Binder side chains at a basic, glycine-rich site on archaeal NusA

This site on the probable transcription termination protein NusA, from Archaea, presents lysine and arginine side chains beside nonpolar patches and glycines that leave the backbone exposed. A binder must accommodate all three kinds of surface with one small fold.

Target sequence: MSEKIKLSPDEFRLLSLFQTVTAADARDCIIDEKMERVIFVVNKGQMGMAIGKGGSNIKQLQNVINKKIELVEHSENPTDFVKNIFNSNIIQEIRINDRMDGTKIALVVADAKKKGLVVGKDGRNVDKARLLAKRYFNITNVLVISPEQLIKSEKM

Starting 65-residue minibinder: DEEELTPEEVAEFVIEMIKSYKENGSIDPDELFSLVNNAVEYLSDNEDDEELAKEIRDAYDKLYE

The two are predicted to dock like this:
């Protein structure tokens, strides 16, 4: 049974506005004051509708809400969900590992040359991943590593 | 061990993805939108990189003229 997401009145208002502007369904929204953004978790298969032609729906939402809008496609599979947070053209794979203390971590494997782009300005993409992975799958950390670093870690 | 892409190399990478999409649909358009926004945000730290971010944005918007 999935952990139930609690929504504030402001979050309900934002979800209603999202559906009005995009016609797509979002199941969740997070107001991230630290990074000055609103993150919508969009139902599977509806990202294209949410974005709109050339990003037109996102631009309209940003004008109305006056905050950066970011979208993540929902998935019931933890690996796919973490992959959806990042861009498939700049990451190679996702590994979810159990740690000795019983917690889970996600390893985002990316070319060393692209790690900055994956992590994002001020770590915003990794922070988004940590927020959502914890919220949906109780994954307590997300780390960006290179293929070389992955090989070294597996030899332990 | 390899150094990260320069701002110019990031812009070149993303603009080539835009061109490839225009020519043959090589990337999911939702993924392209996401990549463009990520790159523009990543490059927004200083004045020199702002021009690169504008080049990316302009190339993307041209797909929809």
């Amino acid at each position: 049974m999935s952990e139930k997401i609690k929504l504030s009145p402001d979050e309900f208002r934002l979800l209603s506005l999202f559906q009005t502007v995009t016609a797509a369904d979002a199941r969740d929204c997070i107001i991230d004051e630290k990074m000055e953004r609103v993150i919508f978790v969009v139902n599977k298969g509806q990202m294209g509708m949410a974005i709109g032609k050339g990003g037109s729906n996102i631009k309209q939402l940003q004008n109305v809400i006056n905050k950066k809008i970011e979208l993540v496609e929902h998935s019931e599979n933890p690996t796919d969900f973490v992959k959806n947070i990042f861009n498939s053209n700049i990451i190679q794979e996702i590994r979810i590992n159990d740690r000795m203390d019983g917690t889970k971590i996600a390893l985002v494997v990316a070319d060393a040359k692209k790690k900055g782009l994956v992590v994002g300005k001020d770590g915003r993409n990794v922070d988004k991943a940590r927020l959502l992975a914890k919220r949906y799958f109780n994954i307590t950390n997300v780390l960006v590593i290179s293929p070389e670093q992955l090989i070294k870690s597996e030899k332990m | 061990d390899e150094e990260e892409l320069t701002p110019e190399e990031v812009a070149e990478f993303v603009i080539e993805m835009i061109k490839s999409y225009k020519e043959n649909g090589s990337i999911d358009p939702d993924e392209l939108f996401s990549l463009v926004n990520n790159a523009v945000e990543y490059l927004s730290d200083n004045e020199d990189d702002e021009e690169l971010a504008k080049e990316i944005r302009d190339a993307y918007d041209k797909l929809y003229e």

All structures and effects described here come from a structural model and are plausible predictions, untested by experiment. Each mutant is made from, and compared with, the template, meaning the best design so far. Swapped residues are always the binder's.

The first mutant has arginine in place of Leu5, isoleucine in place of Phe33, glutamine in place of Asp61 and leucine in place of Tyr64. On the target, these respectively touch Lys113 and Lys114; Ile51, Gly55 and Ile58; Lys59; and Lys53 and Gly54. It is a far poorer predicted binder. It cannot be placed reliably, and no single swap can be blamed.

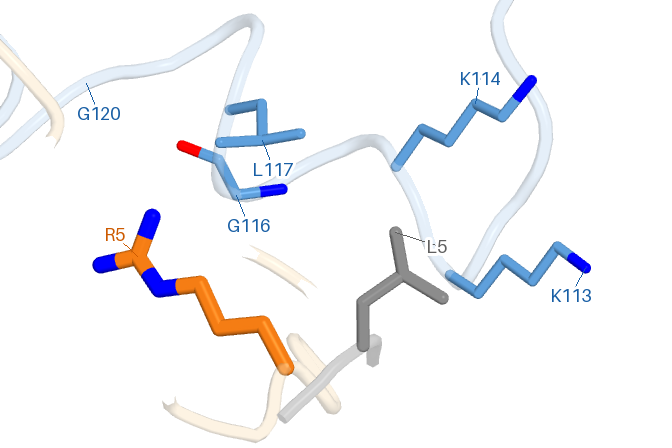
Arginine in place of Leu5 near target Lys113 and Lys114, with the old side chain gray, the new one orange and target residues blue. The close-ups each come from a single predicted structure, whose polar contacts are dashed; a bond that most other predictions lack is treated as absent in the text.

Aspartate in place of Glu4 and methionine in place of Leu5 alter a loop that hydrogen-bonds to the target backbone at Gly116 and Lys113. The modelled interaction gets stronger, and this mutant becomes the template. Both bonds persist, while binder Asn38 and Tyr42 gain packing against target Leu117 and Gly120, respectively, suggesting that the pair lets the binder settle closer.

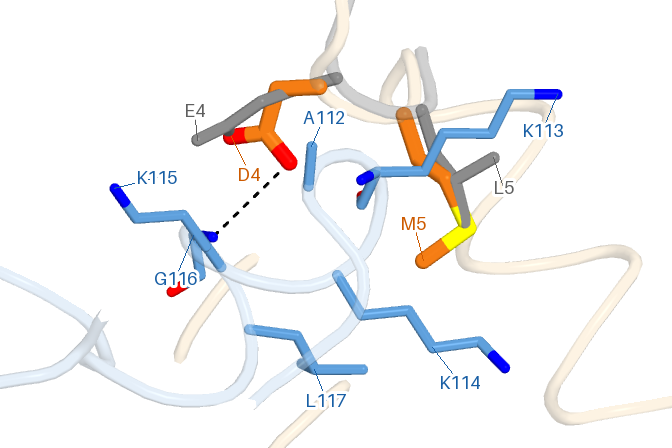
Aspartate in place of Glu4 and methionine in place of Leu5, beside target Lys113, Lys114 and Gly116.

Another mutant combines aspartate in place of Glu3, leucine in place of Asp30, glutamine in place of Phe33 and leucine in place of Glu41. Glu3 touches target Ala112, Asp30 and Phe33 share target Ile51, and Glu41 pairs with target Lys68 and Arg124. It is predicted to bind much worse. No dependable arrangement emerges, perhaps because aromatic packing and salt bridges are removed together.

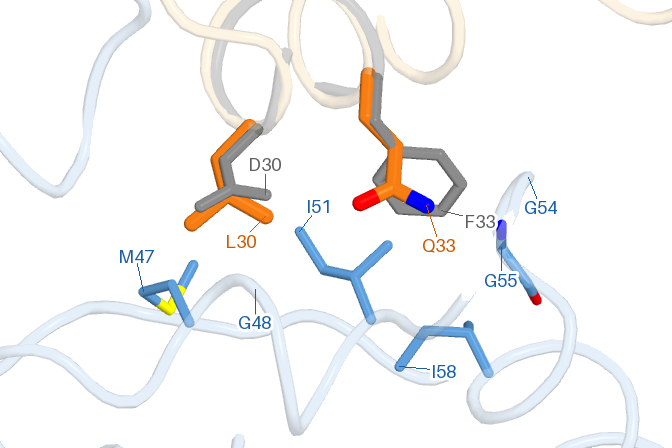
Leucine in place of Asp30 and glutamine in place of Phe33, overlaid on the earlier pose near target Met47, Ile51 and Ile58.

Aspartate in place of Glu3, on its own, shortens the side chain resting on target Ala112. Predicted binding is essentially unchanged, and the swap is not kept. The aspartate only grazes target Ala112 and Lys113, so the previous loss probably involves the other swaps.

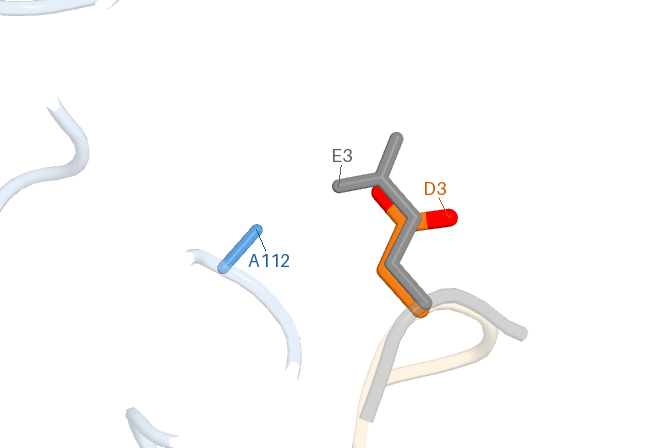
Aspartate in place of Glu3, beside target Ala112.

Aspartate in place of Asn37 adds a charge at a second-helix position with no steady target contact. The swap is expected to enhance affinity and joins the template. Asp37 forms a salt bridge with target Lys68, which apparently outweighs lost packing between binder Asn38 and target Leu117.

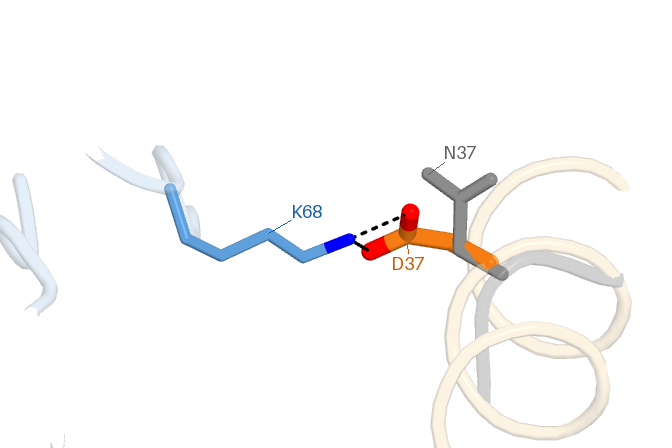
Aspartate in place of Asn37, beside target Lys68.

Next come glutamine in place of Glu31, which hydrogen-bonds to target Asn87 and Ser88, and asparagine in place of Tyr42, which covers target Gly116, Leu117 and Gly120. The modelled interaction gets much weaker. Gln31 loses those bonds, while Asn42 keeps Gly120 and bonds to the backbone of target Lys121 but leaves Gly116 and Leu117. Either loss could be responsible.

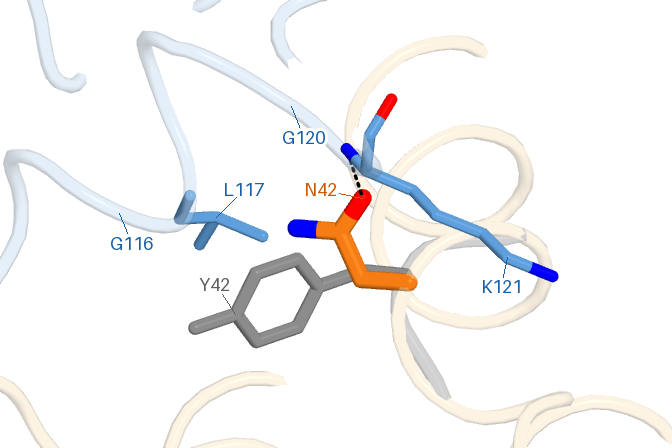
Asparagine in place of Tyr42, near target Gly116, Leu117, Gly120 and Lys121.

Isoleucine in place of Asp30 changes a residue that lies against target Met47 and Ile51 and hydrogen-bonds to the Gly48 backbone. Expected affinity stays about level, and the template stands. Isoleucine touches all three, so nonpolar contact may compensate for the missing bond.

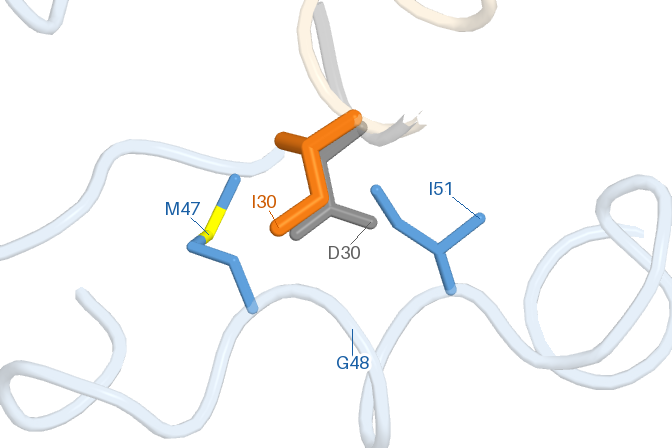
Isoleucine in place of Asp30, near target Met47, Gly48 and Ile51.

Leucine in place of Asp1, tyrosine in place of Asp4, threonine in place of Tyr60 and leucine in place of Tyr64 alter both ends of the binder. Asp1 skims target Ala112, Asp4 bonds to target Gly116, and both original tyrosines cover target Gly54. A far weaker binder is expected. Its position is uncertain; losing flat rings over exposed backbone is one possible cause.

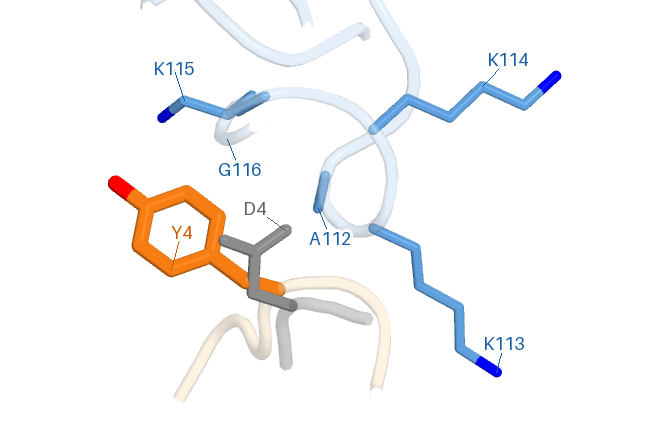
Tyrosine in place of Asp4, beside target Ala112 through Gly116.

Tyrosine in place of Leu35 enlarges a residue in faint contact with target Asn87, Ile90 and Leu117. This swap is expected to reduce affinity sharply. The ring meets Ile90, but binder Met17, Glu31 and Tyr42 lose contacts with target Asn89, Ser88 and Gly120, respectively. The extra bulk probably wedges the surfaces apart.

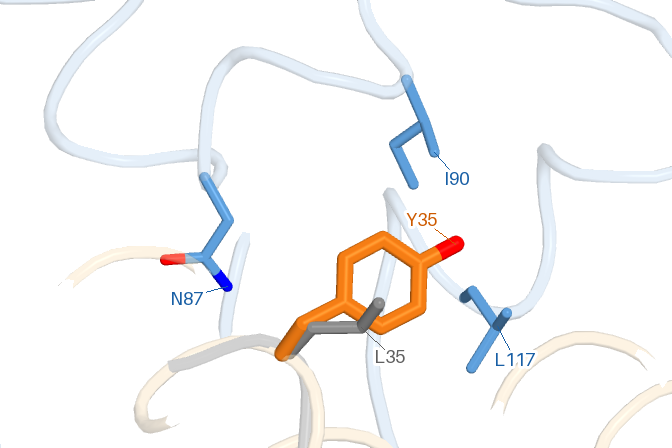
Tyrosine in place of Leu35, near target Asn87, Ile90 and Leu117.

Phenylalanine in place of both Val10 and Asp30 puts rings where the former touches target Leu117 and the latter target Met47, Gly48 and Ile51. The result is a much poorer predicted binder. The rings keep the nonpolar partners, but the Gly48 bond disappears, as do hydrogen bonds from binder Asp4 and Ser44. Binder Tyr42 also leaves Leu117, which suggests crowding there.

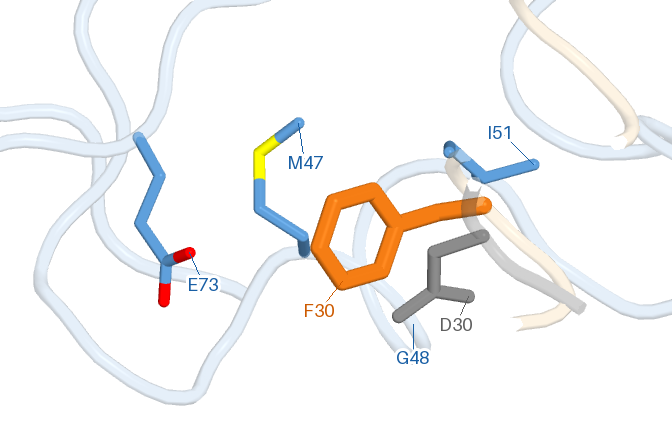
Phenylalanine in place of Asp30, near target Met47, Gly48 and Ile51.

Valine in place of Tyr60 removes a third-helix ring from target Gly54. The mutant is predicted to bind far worse and has no reliable placement. Valine may be too short to reach the glycine, and its branching is less favorable in a helix.

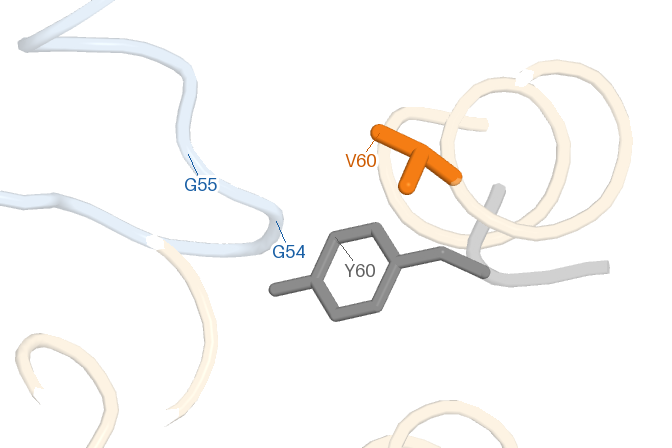
Valine in place of Tyr60, near target Gly54 and Gly55.

One mutant carries valine in place of Ile27, arginine in place of Glu31, histidine in place of Asp45 and leucine in place of Asp61. The first two contact the target's Asn87–Asn89 loop, and the aspartates pair with target Lys121 and Lys59. The modelled interaction weakens greatly. No trustworthy complex results, possibly because both salt bridges lose their acids.

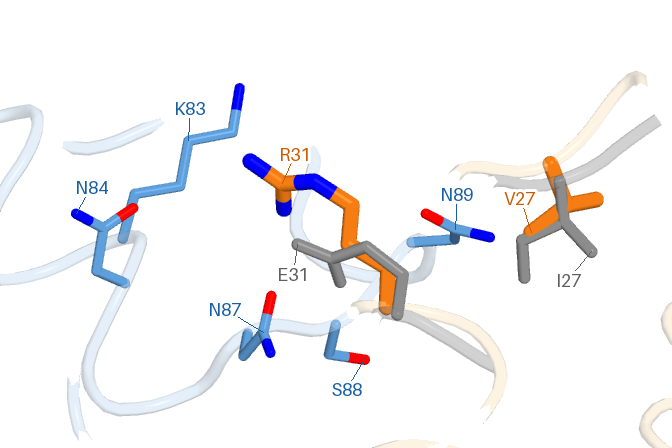
Arginine in place of Glu31 and valine in place of Ile27, near target Asn87, Ser88 and Asn89.

Arginine in place of Glu3 accompanies leucine in place of Ile27 and phenylalanine in place of both Glu31 and Tyr60. On the target, the originals respectively brush Ala112 and Lys113, touch Asn89, bond to Asn87 and Ser88, and cover Gly54. The combination is expected to be a much weaker binder. With its placement unresolved, contacts cannot explain why.

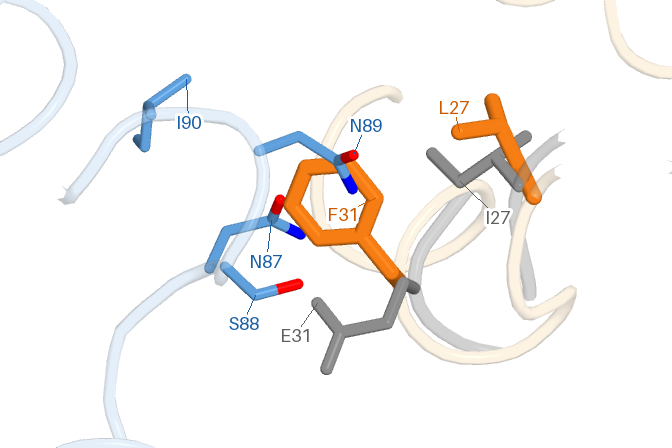
Phenylalanine in place of Glu31 and leucine in place of Ile27, overlaid on the earlier pose near target Asn87 through Ile90.

Threonine in place of Asp1 and phenylalanine in place of Leu35 change light contacts, the first with target Ala112 and the second with target Asn87, Ile90 and Leu117. This mutant is a poorer predicted binder. Phe35 presses against Asn87 and Ile90, while binder Glu31 loses hydrogen bonds and binder Tyr42 leaves target Gly120. The resemblance to the Tyr35 mutant points to ring bulk.

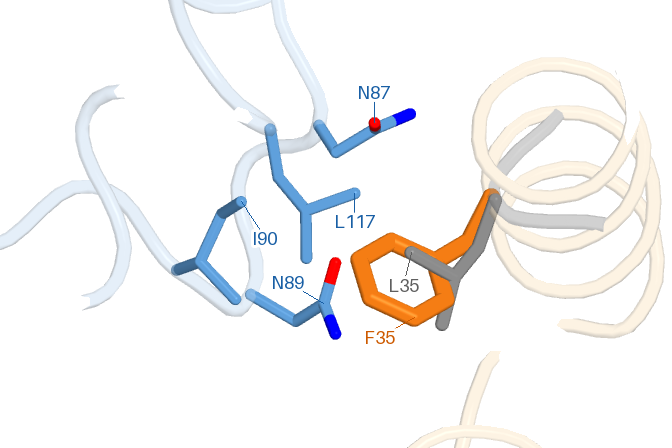
Phenylalanine in place of Leu35, near target Asn87, Ile90 and Leu117.

Serine in place of Asp1, lysine in place of Glu31, leucine in place of Ser34 and glutamate in place of Asp49 arrive together. Of the originals, only Glu31 engages the target firmly, at Asn87 and Ser88. The mutant is predicted to bind better and becomes the template. Lys31 bonds to both partners, Leu34 lightly meets target Met47, Ile51, Leu71 and Asn87, and binder Ser44 gains packing against target Lys121. Ser1 and Glu49 make no steady contact, so positions 31 and 34 seem likelier contributors, though neither is isolated.

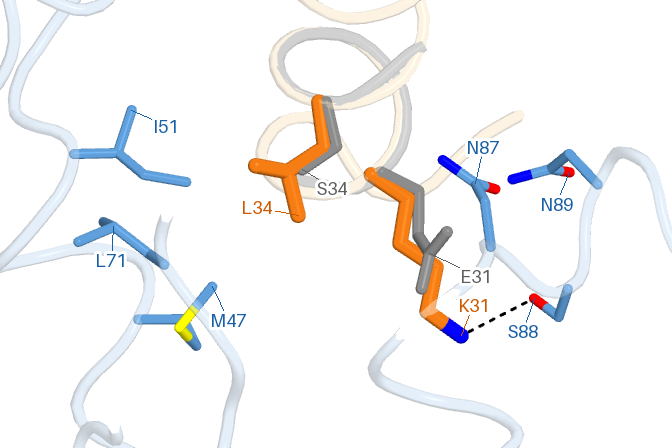
Lysine in place of Glu31 and leucine in place of Ser34, near target Met47, Ile51, Leu71, Asn87 and Ser88.

Glutamine in place of Glu41 neutralizes the salt-bridge partner of target Arg124. The modelled interaction is about as strong as before, and the template keeps glutamate. Glutamine still lies against Arg124, suggesting that the charge adds little here.

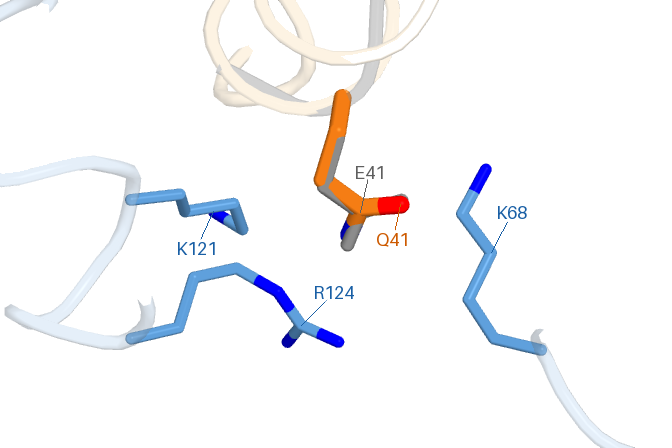
Glutamine in place of Glu41, near target Lys68, Lys121 and Arg124.

Tryptophan in place of Glu2 alters a loop residue that scarcely reaches target Ala112 and Lys113. The swap is expected to reduce affinity greatly. No reliable binding geometry remains, a result the faint original contacts do not explain.

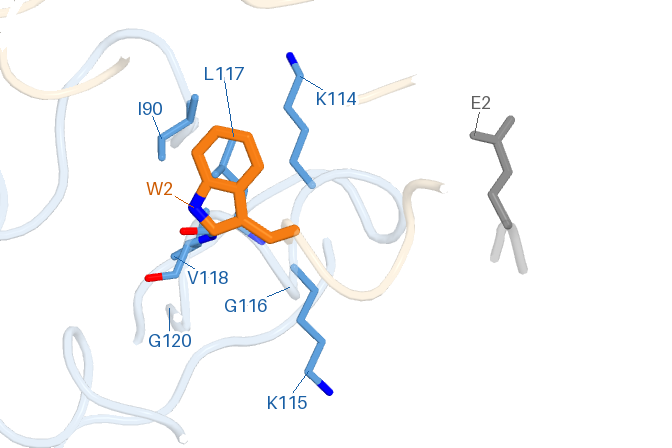
Tryptophan in place of Glu2, overlaid on the earlier pose near target Lys114, Gly116 and Leu117.

Tyrosine in place of both Asp30 and Asp37, tryptophan in place of Glu41 and lysine in place of Asp61 remove acids bonded to target Gly48, Lys68, Arg124 and Lys59, respectively. The mutant is a far poorer predicted binder. The rings all find contacts, including hydrogen bonds from Tyr37 to target Gln62 and Ile69, but Lys61 has no steady partner and binder Asn38 loses its bonds to target Leu117 and Asn125. The new contacts apparently cannot replace the lost polar network.

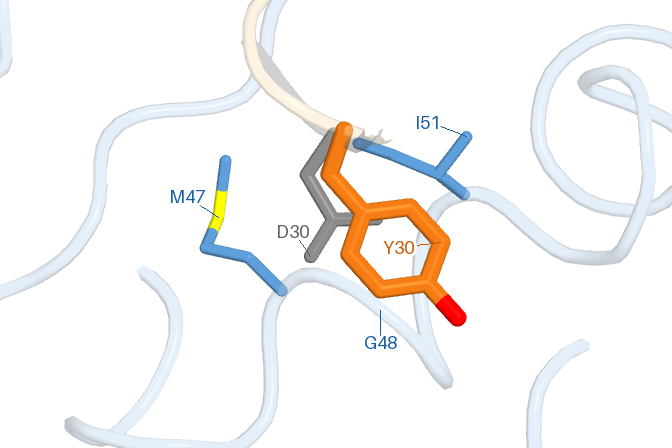
Tyrosine in place of Asp30, near target Met47, Gly48 and Ile51.

The best design overall carries Ser1, Asp4, Met5, Lys31, Leu34, Asp37 and Glu49. Its interface is confidently modelled, and it is predicted to bind far better than the starting design.

Final sequence: SEEDMTPEEVAEFVIEMIKSYKENGSIDPDKLFLLVDNAVEYLSDNEDEEELAKEIRDAYDKLYE

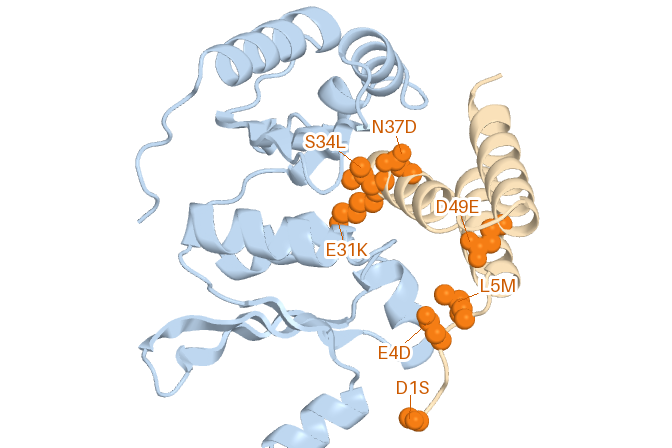
The final complex, with the target pale blue, the binder pale orange and side chains that differ from the start as orange spheres.

The predictions favor a binder that meets the target's lysines with acids and its glycines with rings. Binder Asp37, opposite target Lys68, has the clearest support among the acids. Binder Asp45 and Asp61 pair with target Lys121 and Lys59 but are tested only in combinations. Binder Tyr60 over target Gly54 appears important, with less direct evidence for binder Phe33, Tyr42 and Tyr64.

Elsewhere on the binder, the favored design has Asp4 and Met5 along the target's Lys113–Gly116 stretch, hydrogen-bonding residues at 31 and 38, and leucines at 34 and 35. Position 30 tolerates isoleucine, and position 41 glutamine. The predictions argue against rings at 35, valine at 60, tryptophan at 2 and removing several salt bridges at once.